# Mutations in a minibinder against a DUF1819 family protein

The target was a DUF1819 family protein from Roseburia inulinivorans.

Target sequence: MLWHPIDRLEYMNHLTSFNITTTVKYTENEILKKTGLSQAAFHRKAIDAFLAGDQKIDRRLKIKEISNPEYVKRSFKELIYLDDERRKLLEPIMERENVGITVVLFQALYDYCFEMASVLDHDVVKNIIEGNYTL

Starting binder sequence: MRDPRLELARALLRVYRSSEGDLERAAEEAGALVERITSAEELRSLVFLFFAFFSGDRADSERAARRFLRRVERARRRQRRLRARR

Predicted starting complex, target first:
């Protein structure tokens, strides 16, 4: 049996889901193809870069009313394995910014994808901007 | 030399976040950044990408990006005029 009951509970406790925009998801996929990084490694790099940076949350991600024209619709459900150490480091940011973990995780992924888009060919970036892609 | 596109992306994120939603201030800082570091074409691409990341509606993201870029261009013209008058 691959899973001891304690190991299974610990694994399940570390799985976290958060919603992201389809544009960010497509960009992540293209970066992973270009760089050869695993998704898990990419997630860890994104969180670490966020922790080393300004740790700020875009005010538009704090808008909860769907009818608000600045509301950011996040329709793609992303899964992440979030270890206890990184979770603890993110908690003060959640409190200071008054947001949930899912918003912090999206901001981290957003920022890292935006920076790492520099590795993509210009034609790929043009497709992202124009919405010429499918998931 | 570091990757100038990566450095511009980092700078744009920082400028936009430090402005706390004041688009005129953000445009002023972005305009100054372009004059120091890189071309207006590269900034244009990154601004379109920046707004595309927050929206699933392409028309809305394009409008937001074009509006911001117009502010940036106005700010750059003001900055050039001020420098020329000294």
């Amino acid at each position: 049996m691959l899973w001891h009951p304690i190991d299974r509970l610990e694994y399940m406790n570390h799985l976290t889901s958060f919603n992201i925009t389809t544009t960010v998801k497509y960009t992540e996929n293209e970066i992973l193809k270009k760089t050869g990084l695993s998704q898990a490694a990419f997630h860890r790099k994104a969180i670490d870069a966020f922790l080393a940076g300004d740790q700020k949350i875009d005010r538009r991600l704090k808008i909860k009313e769907i009818s608000n024209p600045e509301y950011v619709k996040r329709s793609f459900k992303e899964l992440i394995y979030l270890d206890d150490e990184r979770r603890k480091l993110l908690e003060p940011i959640m409190e200071r910014e008054n947001v949930g973990i899912t918003v912090v995780l999206f901001q981290a992924l957003y920022d890292y994808c935006f920076e790492m888009a520099s590795v993509l060919d210009h034609d790929v970036v043009k497709n992202i901007i124009e919405g010429n892609y499918t998931l | 030399m570091r990757d100038p596109r990566l450095e511009l992306a980092r700078a744009l994120l920082r400028v936009y976040r430090s402005s706390e939603g004041d688009l005129e201030r953000a445009a002023e800082e972005a305009g100054a950044l372009v004059e120091r570091i890189t071309s207006a074409e590269e900034l244009r691409s990154l601004v379109f990408l920046f707004f595309a990341f927050f929206s699933g509606d392409r028309a809305d993201s394009e409008r937001a990006a074009r509006r911001f870029l117009r502010r940036v261009e106005r700010a750059r013209r003001r900055q050039r005029r001020l420098r020329a008058r000294r």

All structures and effects on binding described here were predicted computationally, not measured in a laboratory.

## Arg5Gln, Leu13Tyr, Tyr16Lys and Glu20His

In the starting binder, the initial reference, Arg5 lay against target Ser118, and Leu13 against target Asp111, Phe114 and Glu115. Tyr16 grazed target Asp58 and Arg60, and Glu20 target Lys56. Mutating all four made the modelled interaction much weaker. The mutant could not be placed reliably, so contacts offered no explanation.

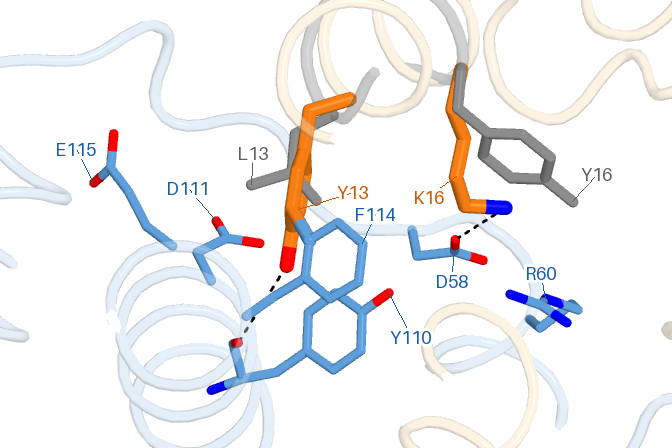
Leu13Tyr and Tyr16Lys near target Asp58, Arg60, Asp111 and Phe114, with old side chains gray, new ones orange and target residues blue. These views use one predicted model apiece and draw its polar contacts as dashes; only those that persist from model to model count as bonds in the text.

## Phe53Tyr

Binder Phe53, in helix 3, occupied a pocket of target Thr23, Val24, Thr27, Tyr110, Cys113 and Phe114, its backbone hydrogen-bonded to Thr21. Tyrosine was expected to hurt binding severely. The binder shifted, and Tyr53 retained only Thr23. The largely nonpolar pocket probably could not accommodate the added hydroxyl.

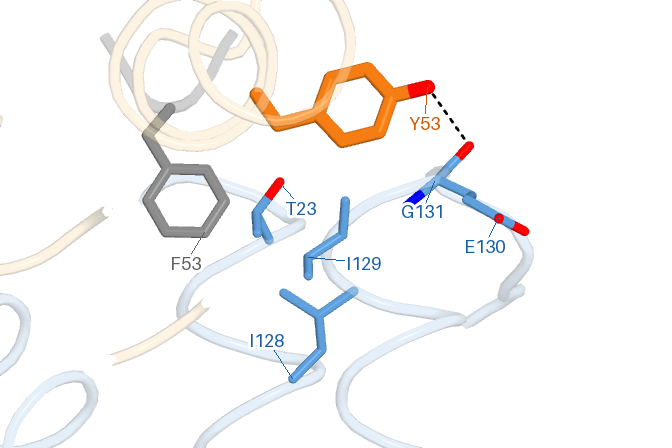
Phe53Tyr near target Thr23, Ile128 and Ile129, with the old binder superposed on the new pose.

## Arg5Lys

Binder Arg5, in helix 1, rested on target Ser118. With lysine, the modelled interaction became weaker. Lys5 preserved both the contact and the charge, leaving the loss unexplained.

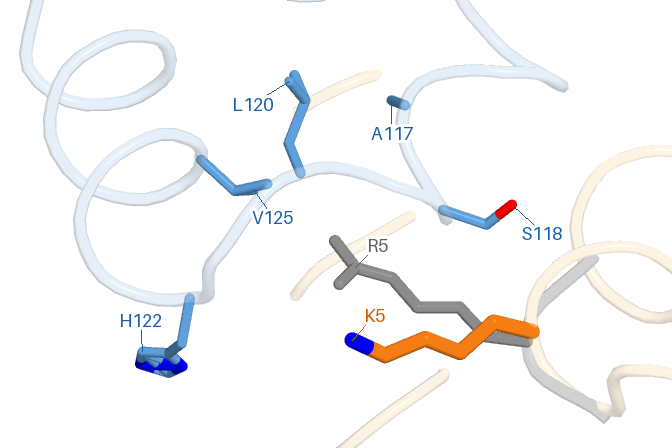
Arg5Lys beside target Ala117, Ser118 and Leu120.

## Arg58Pro

Binder Arg58, in helix 4, touched target Glu130 and hydrogen-bonded to its backbone. Proline left predicted binding essentially unchanged and was not kept. Pro58 still touched Glu130 without the hydrogen bond, suggesting that the bond contributed little.

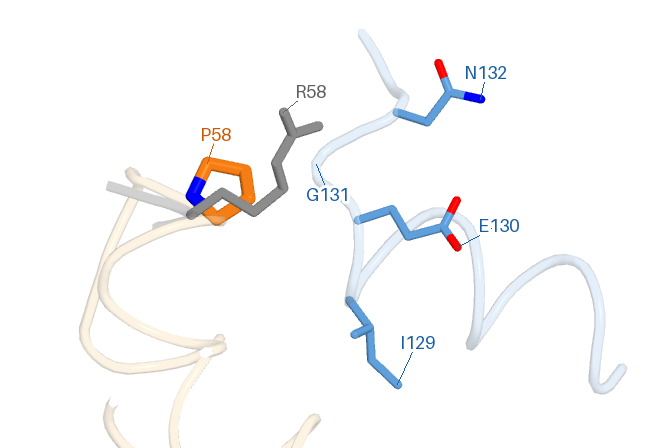
Arg58Pro beside target Ile129, Glu130 and Gly131.

## Arg5His, Arg10Lys, Ala52Gln and Phe53Val

Binder Arg5 met target Ser118, Arg10 formed a salt bridge with target Glu115, the Ala52 backbone bonded to target Thr23, and Phe53 filled the pocket. The modelled interaction was far weaker in this mutant. His5 disengaged, Lys10 lost the bridge, and Gln52 bonded to the backbone of target Ile129 instead. Val53 no longer reached target Thr27, Cys113 or Phe114. An underfilled pocket may have contributed, although no mutation was isolated.

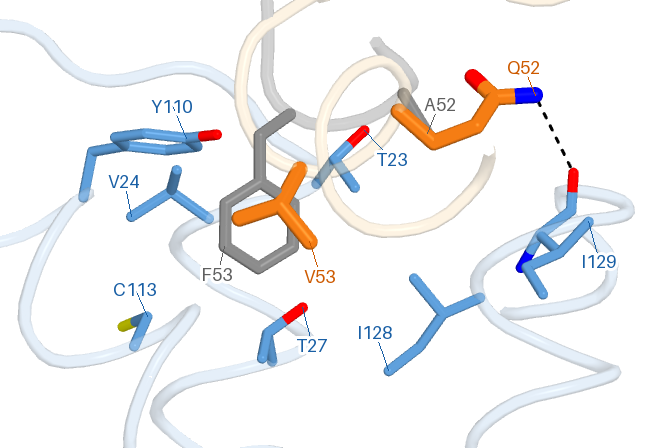
Phe53Val and Ala52Gln among target Thr23, Val24, Tyr110 and Ile129.

## Phe53Met

Methionine replaced the binder's Phe53 ring in the pocket between target Thr23 and Phe114. The modelled interaction became stronger, making this mutant the reference. Met53 kept the backbone bond and the pocket contacts except target Thr27. Its flexible, nonpolar chain may have adapted well, but the contacts did not explain the gain.

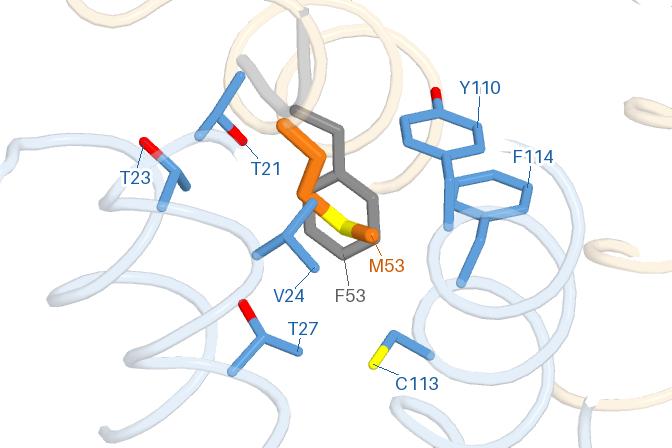
Phe53Met among target Thr23, Val24, Tyr110, Cys113 and Phe114.

## Arg17Phe, Glu42Gln, Ala52Lys and Met53Phe

Binder Arg17 touched target Lys56 and paired with Asp111, while Glu42 skimmed target His122. Ala52 bonded to target Thr23, and Met53 held the pocket. Together, the mutations were expected to hurt greatly. No dependable pose emerged; removal of the Arg17 salt bridge was one possible cause.

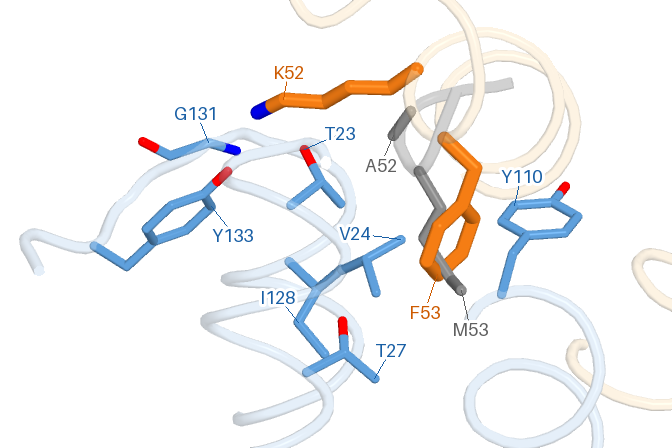
Met53Phe and Ala52Lys near target Thr23, Tyr110 and Ile128.

## Arg5Ser, Ala9Leu, Leu46Trp and Met53Tyr

In the reference, binder Arg5 hydrogen-bonded to the target backbone at Ala117, Ser118 and Leu120. Binder Ala9, Leu46 and Met53 converged on target Phe114. Predicted binding weakened sharply with these mutations. The binder's placement was uncertain, though the larger side chains plausibly crowded Phe114.

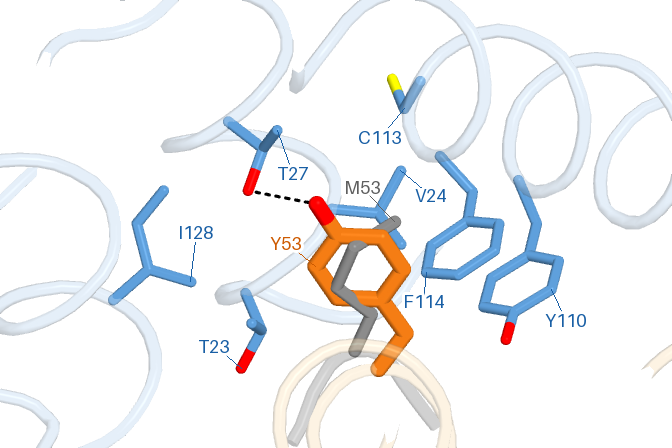
Met53Tyr near target Thr23, Tyr110 and Phe114.

## Phe50Met

Binder Phe50, in helix 3, contacted target Tyr110 and Phe114, with its backbone bonded to Tyr110. Methionine was expected to help, and it joined Met53 in the reference. Met50 kept the bond and the Phe114 contact but no longer leaned on Tyr110. Binder Arg17 gained target Asp58, while Leu13 lost target Glu115. The slimmer side chain may have let the helices settle more favorably.

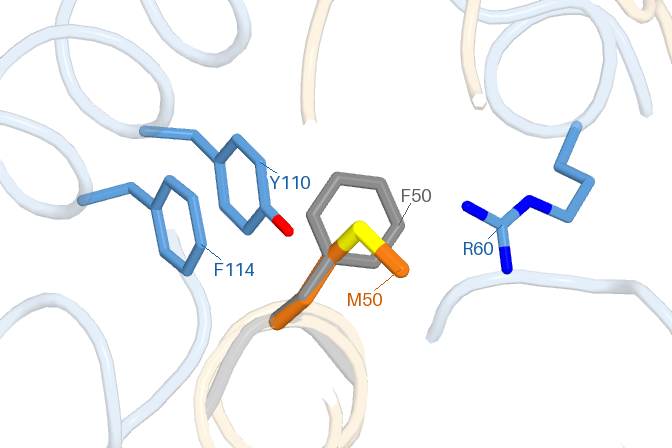
Phe50Met beside target Arg60, Tyr110 and Phe114.

## Arg5Lys, Leu12Glu, Leu13Ile and Arg58Lys

Binder Arg5 bonded to the target backbone at Ser118 and Leu120, as Arg58 did at Glu130. Leu13 covered target Asp111 and Phe114, the latter also brushed by binder Leu12. The mutant's modelled interaction was much weaker. The binder moved, and Lys5, Glu12 and Ile13 made no stable contacts, while Lys58 touched Glu130 without bonding. Disrupted anchoring of helix 1 was a likely cause.

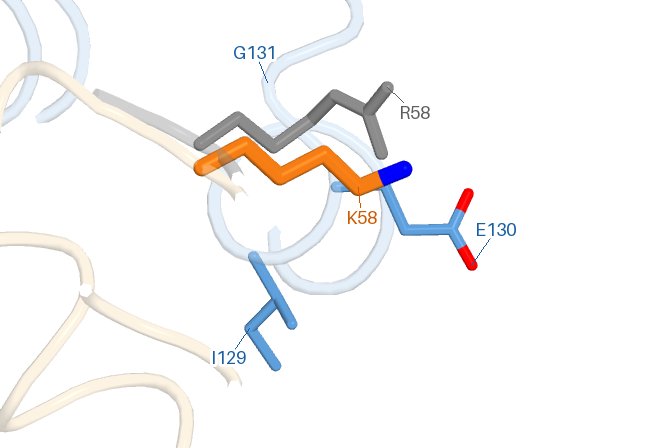
Arg58Lys beside target Ile129, Glu130 and Gly131.

## Ser45Arg

Binder Ser45, in helix 3, only just reached target Val125 and Ile129. Arginine made no appreciable difference to predicted binding, and the reference stood. Arg45 lay along target His122 and Val125, a gain perhaps offset by the cost of ordering a long side chain.

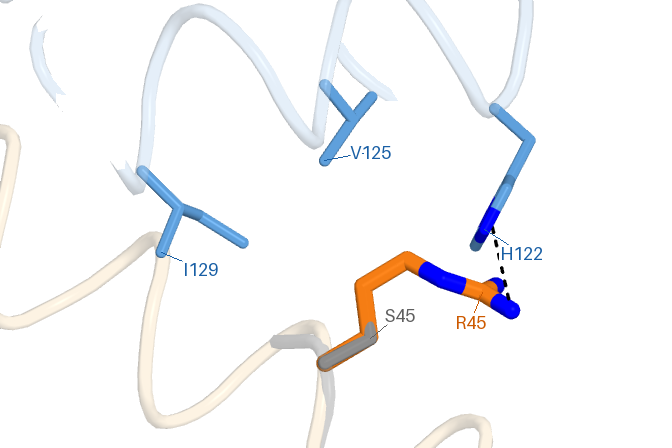
Ser45Arg beside target His122, Val125 and Ile129.

## Phe48Glu

Binder Phe48 rested against target Ile129. Glutamate was expected neither to help nor to hurt, and was not adopted. Glu48 maintained the contact, suggesting a partly exposed position that did not require a ring.

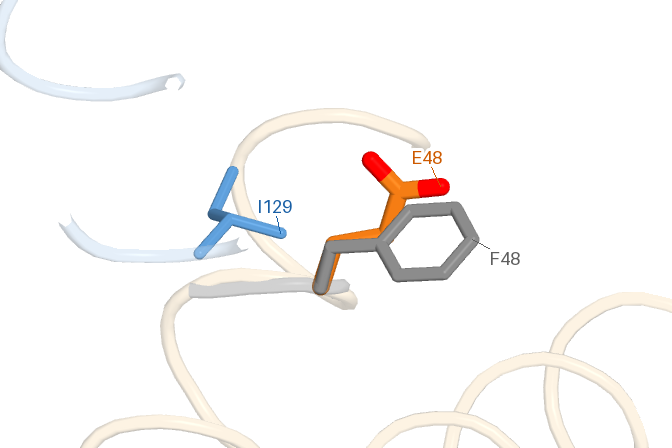
Phe48Glu beside target Ile129.

## Ile37Leu, Ser45Arg, Met53Phe and Ser55Gly

Binder Ile37, in helix 2, had no stable target contact, Ser45 grazed target Val125 and Ile129, and Met53 occupied the pocket. The backbone of loop residue Ser55 bonded to target Thr23. This combination strengthened the modelled interaction and became the reference.

Leu37 stayed out of contact, Arg45 reached target His122 and Val125, and Phe53 matched the contacts of methionine. Gly55 lost the bond, and binder Phe54 left target Leu61 and Phe106. Arg45 alone had been neutral and Phe53 earlier less favorable than methionine, so the gain may have come from Leu37, Gly55 or an interplay of mutations.

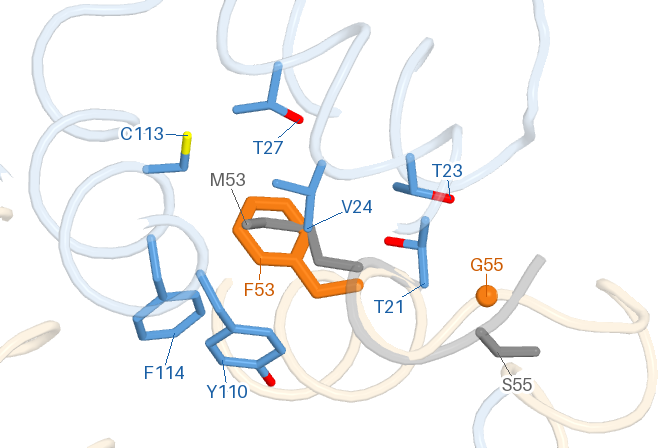
Met53Phe and Ser55Gly near target Thr21, Thr23, Tyr110 and Phe114.

## Leu49Trp

Binder Leu49, in helix 3, nestled among target Phe114, Val125, Ile128 and Ile129. Tryptophan was expected to hurt substantially. Trp49 reached target Ala117 but lost both isoleucines, and binder Leu46 separated from Phe114. The indole was probably too bulky for this hydrophobic hollow.

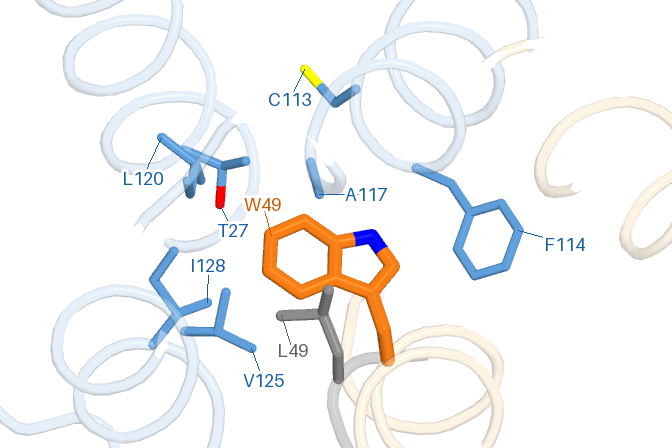
Leu49Trp among target Phe114, Ala117, Val125 and Ile128.

## Arg10Glu, Tyr16Leu, Arg17Asn and Glu62Lys

Binder Arg10 formed a salt bridge with target Glu115, and Arg17 with target Asp58 and Asp111. Tyr16 lightly touched Asp58, and Glu62 target Ile129. A far weaker modelled interaction followed these mutations. Glu10 placed a like charge beside Glu115, Leu16 disengaged, and Asn17 retained only target Lys56. Lost charge complementarity probably outweighed a new bridge from Lys62 to target Glu130.

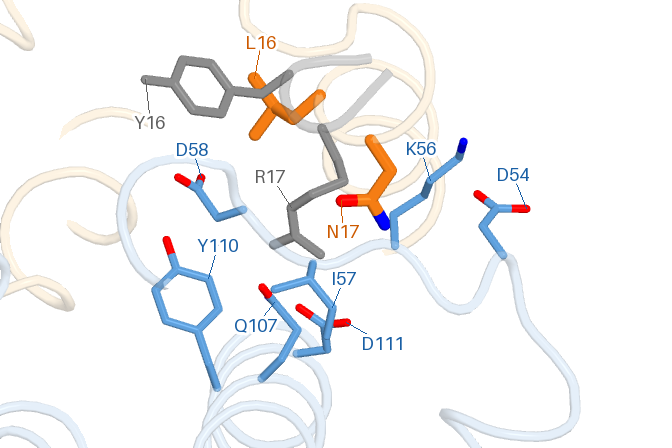
Arg17Asn and Tyr16Leu near target Lys56, Asp58 and Asp111.

## Arg5Lys, Ala9Lys, Leu46Ile and Ala52Glu

Binder Ala9 and Leu46 lay against target Phe114, Arg5 bonded to target Ser118 and Leu120, and Ala52 to target Thr23. Predicted binding fell steeply in the mutant. Lys9 hydrogen-bonded to Ser118 and the Phe114 backbone, but Lys5 let go, and Ile46 and Glu52 made only marginal contact. The new bonds apparently could not compensate.

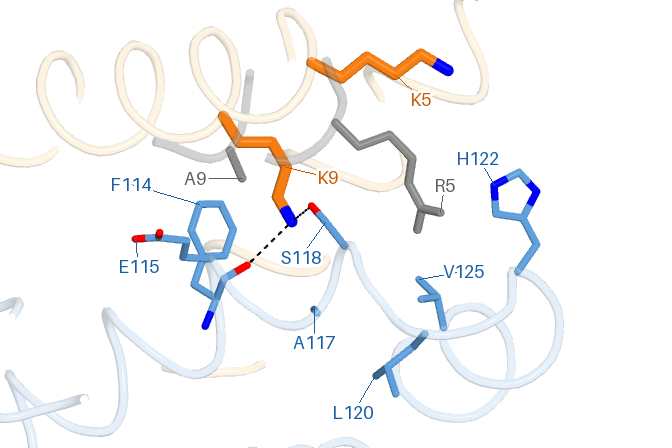
Ala9Lys and Arg5Lys near target Phe114, Ser118 and Leu120.

## Leu12Asn

Binder Leu12, in helix 1, made only glancing contact with target Phe114. Asparagine left the modelled interaction much weaker. The glancing contact persisted; binder Arg17 lost its packing against target Asp58, while binder Tyr16 and Phe54 gained contacts. These changes did not readily explain the result. Asparagine, polar and poorly suited to helices, may have destabilized the binder itself.

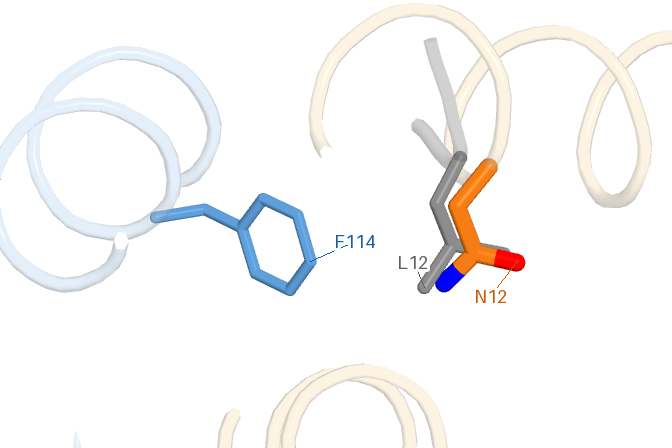
Leu12Asn beside target Phe114.

## The final design and the target's preferences

The best design carried Ile37Leu, Ser45Arg, Phe50Met and Ser55Gly, with position 53 restored to phenylalanine. Its interface was confidently predicted, and its modelled interaction was far stronger than that of the starting binder.

Final binder sequence: MRDPRLELARALLRVYRSSEGDLERAAEEAGALVERLTSAEELRRLVFLMFAFFGGDRADSERAARRFLRRVERARRRQRRLRARR

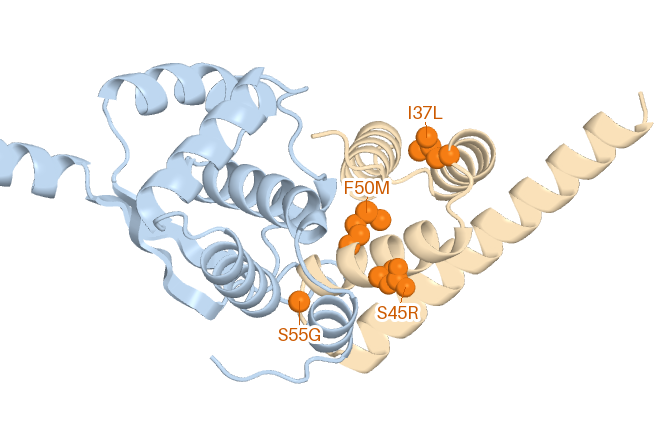
The final complex, with the target pale blue, the binder pale orange and side chains differing from the start as orange spheres.

The predictions favored a closely fitted nonpolar surface around target Phe114, built from binder Ala9, Leu13, Leu46, Leu49, Met50 and Phe53. Leucine was preferred to tryptophan at position 49, methionine to phenylalanine at 50, and leucine to asparagine at 12. The pocket accepted phenylalanine or methionine at 53.

Around this core, the favored designs kept binder Arg5 against the target backbone at Ser118 and Leu120, Arg10 against target Glu115, and Arg17 against target Asp58 and Asp111, although only Arg5 was tested alone. Binder positions 45, 48 and 58 tolerated the single mutations tried. The predictions argued against tyrosine at 53, lysine at 5 and, less directly, crowding Phe114 or removing the positive charges that faced the target's acidic residues.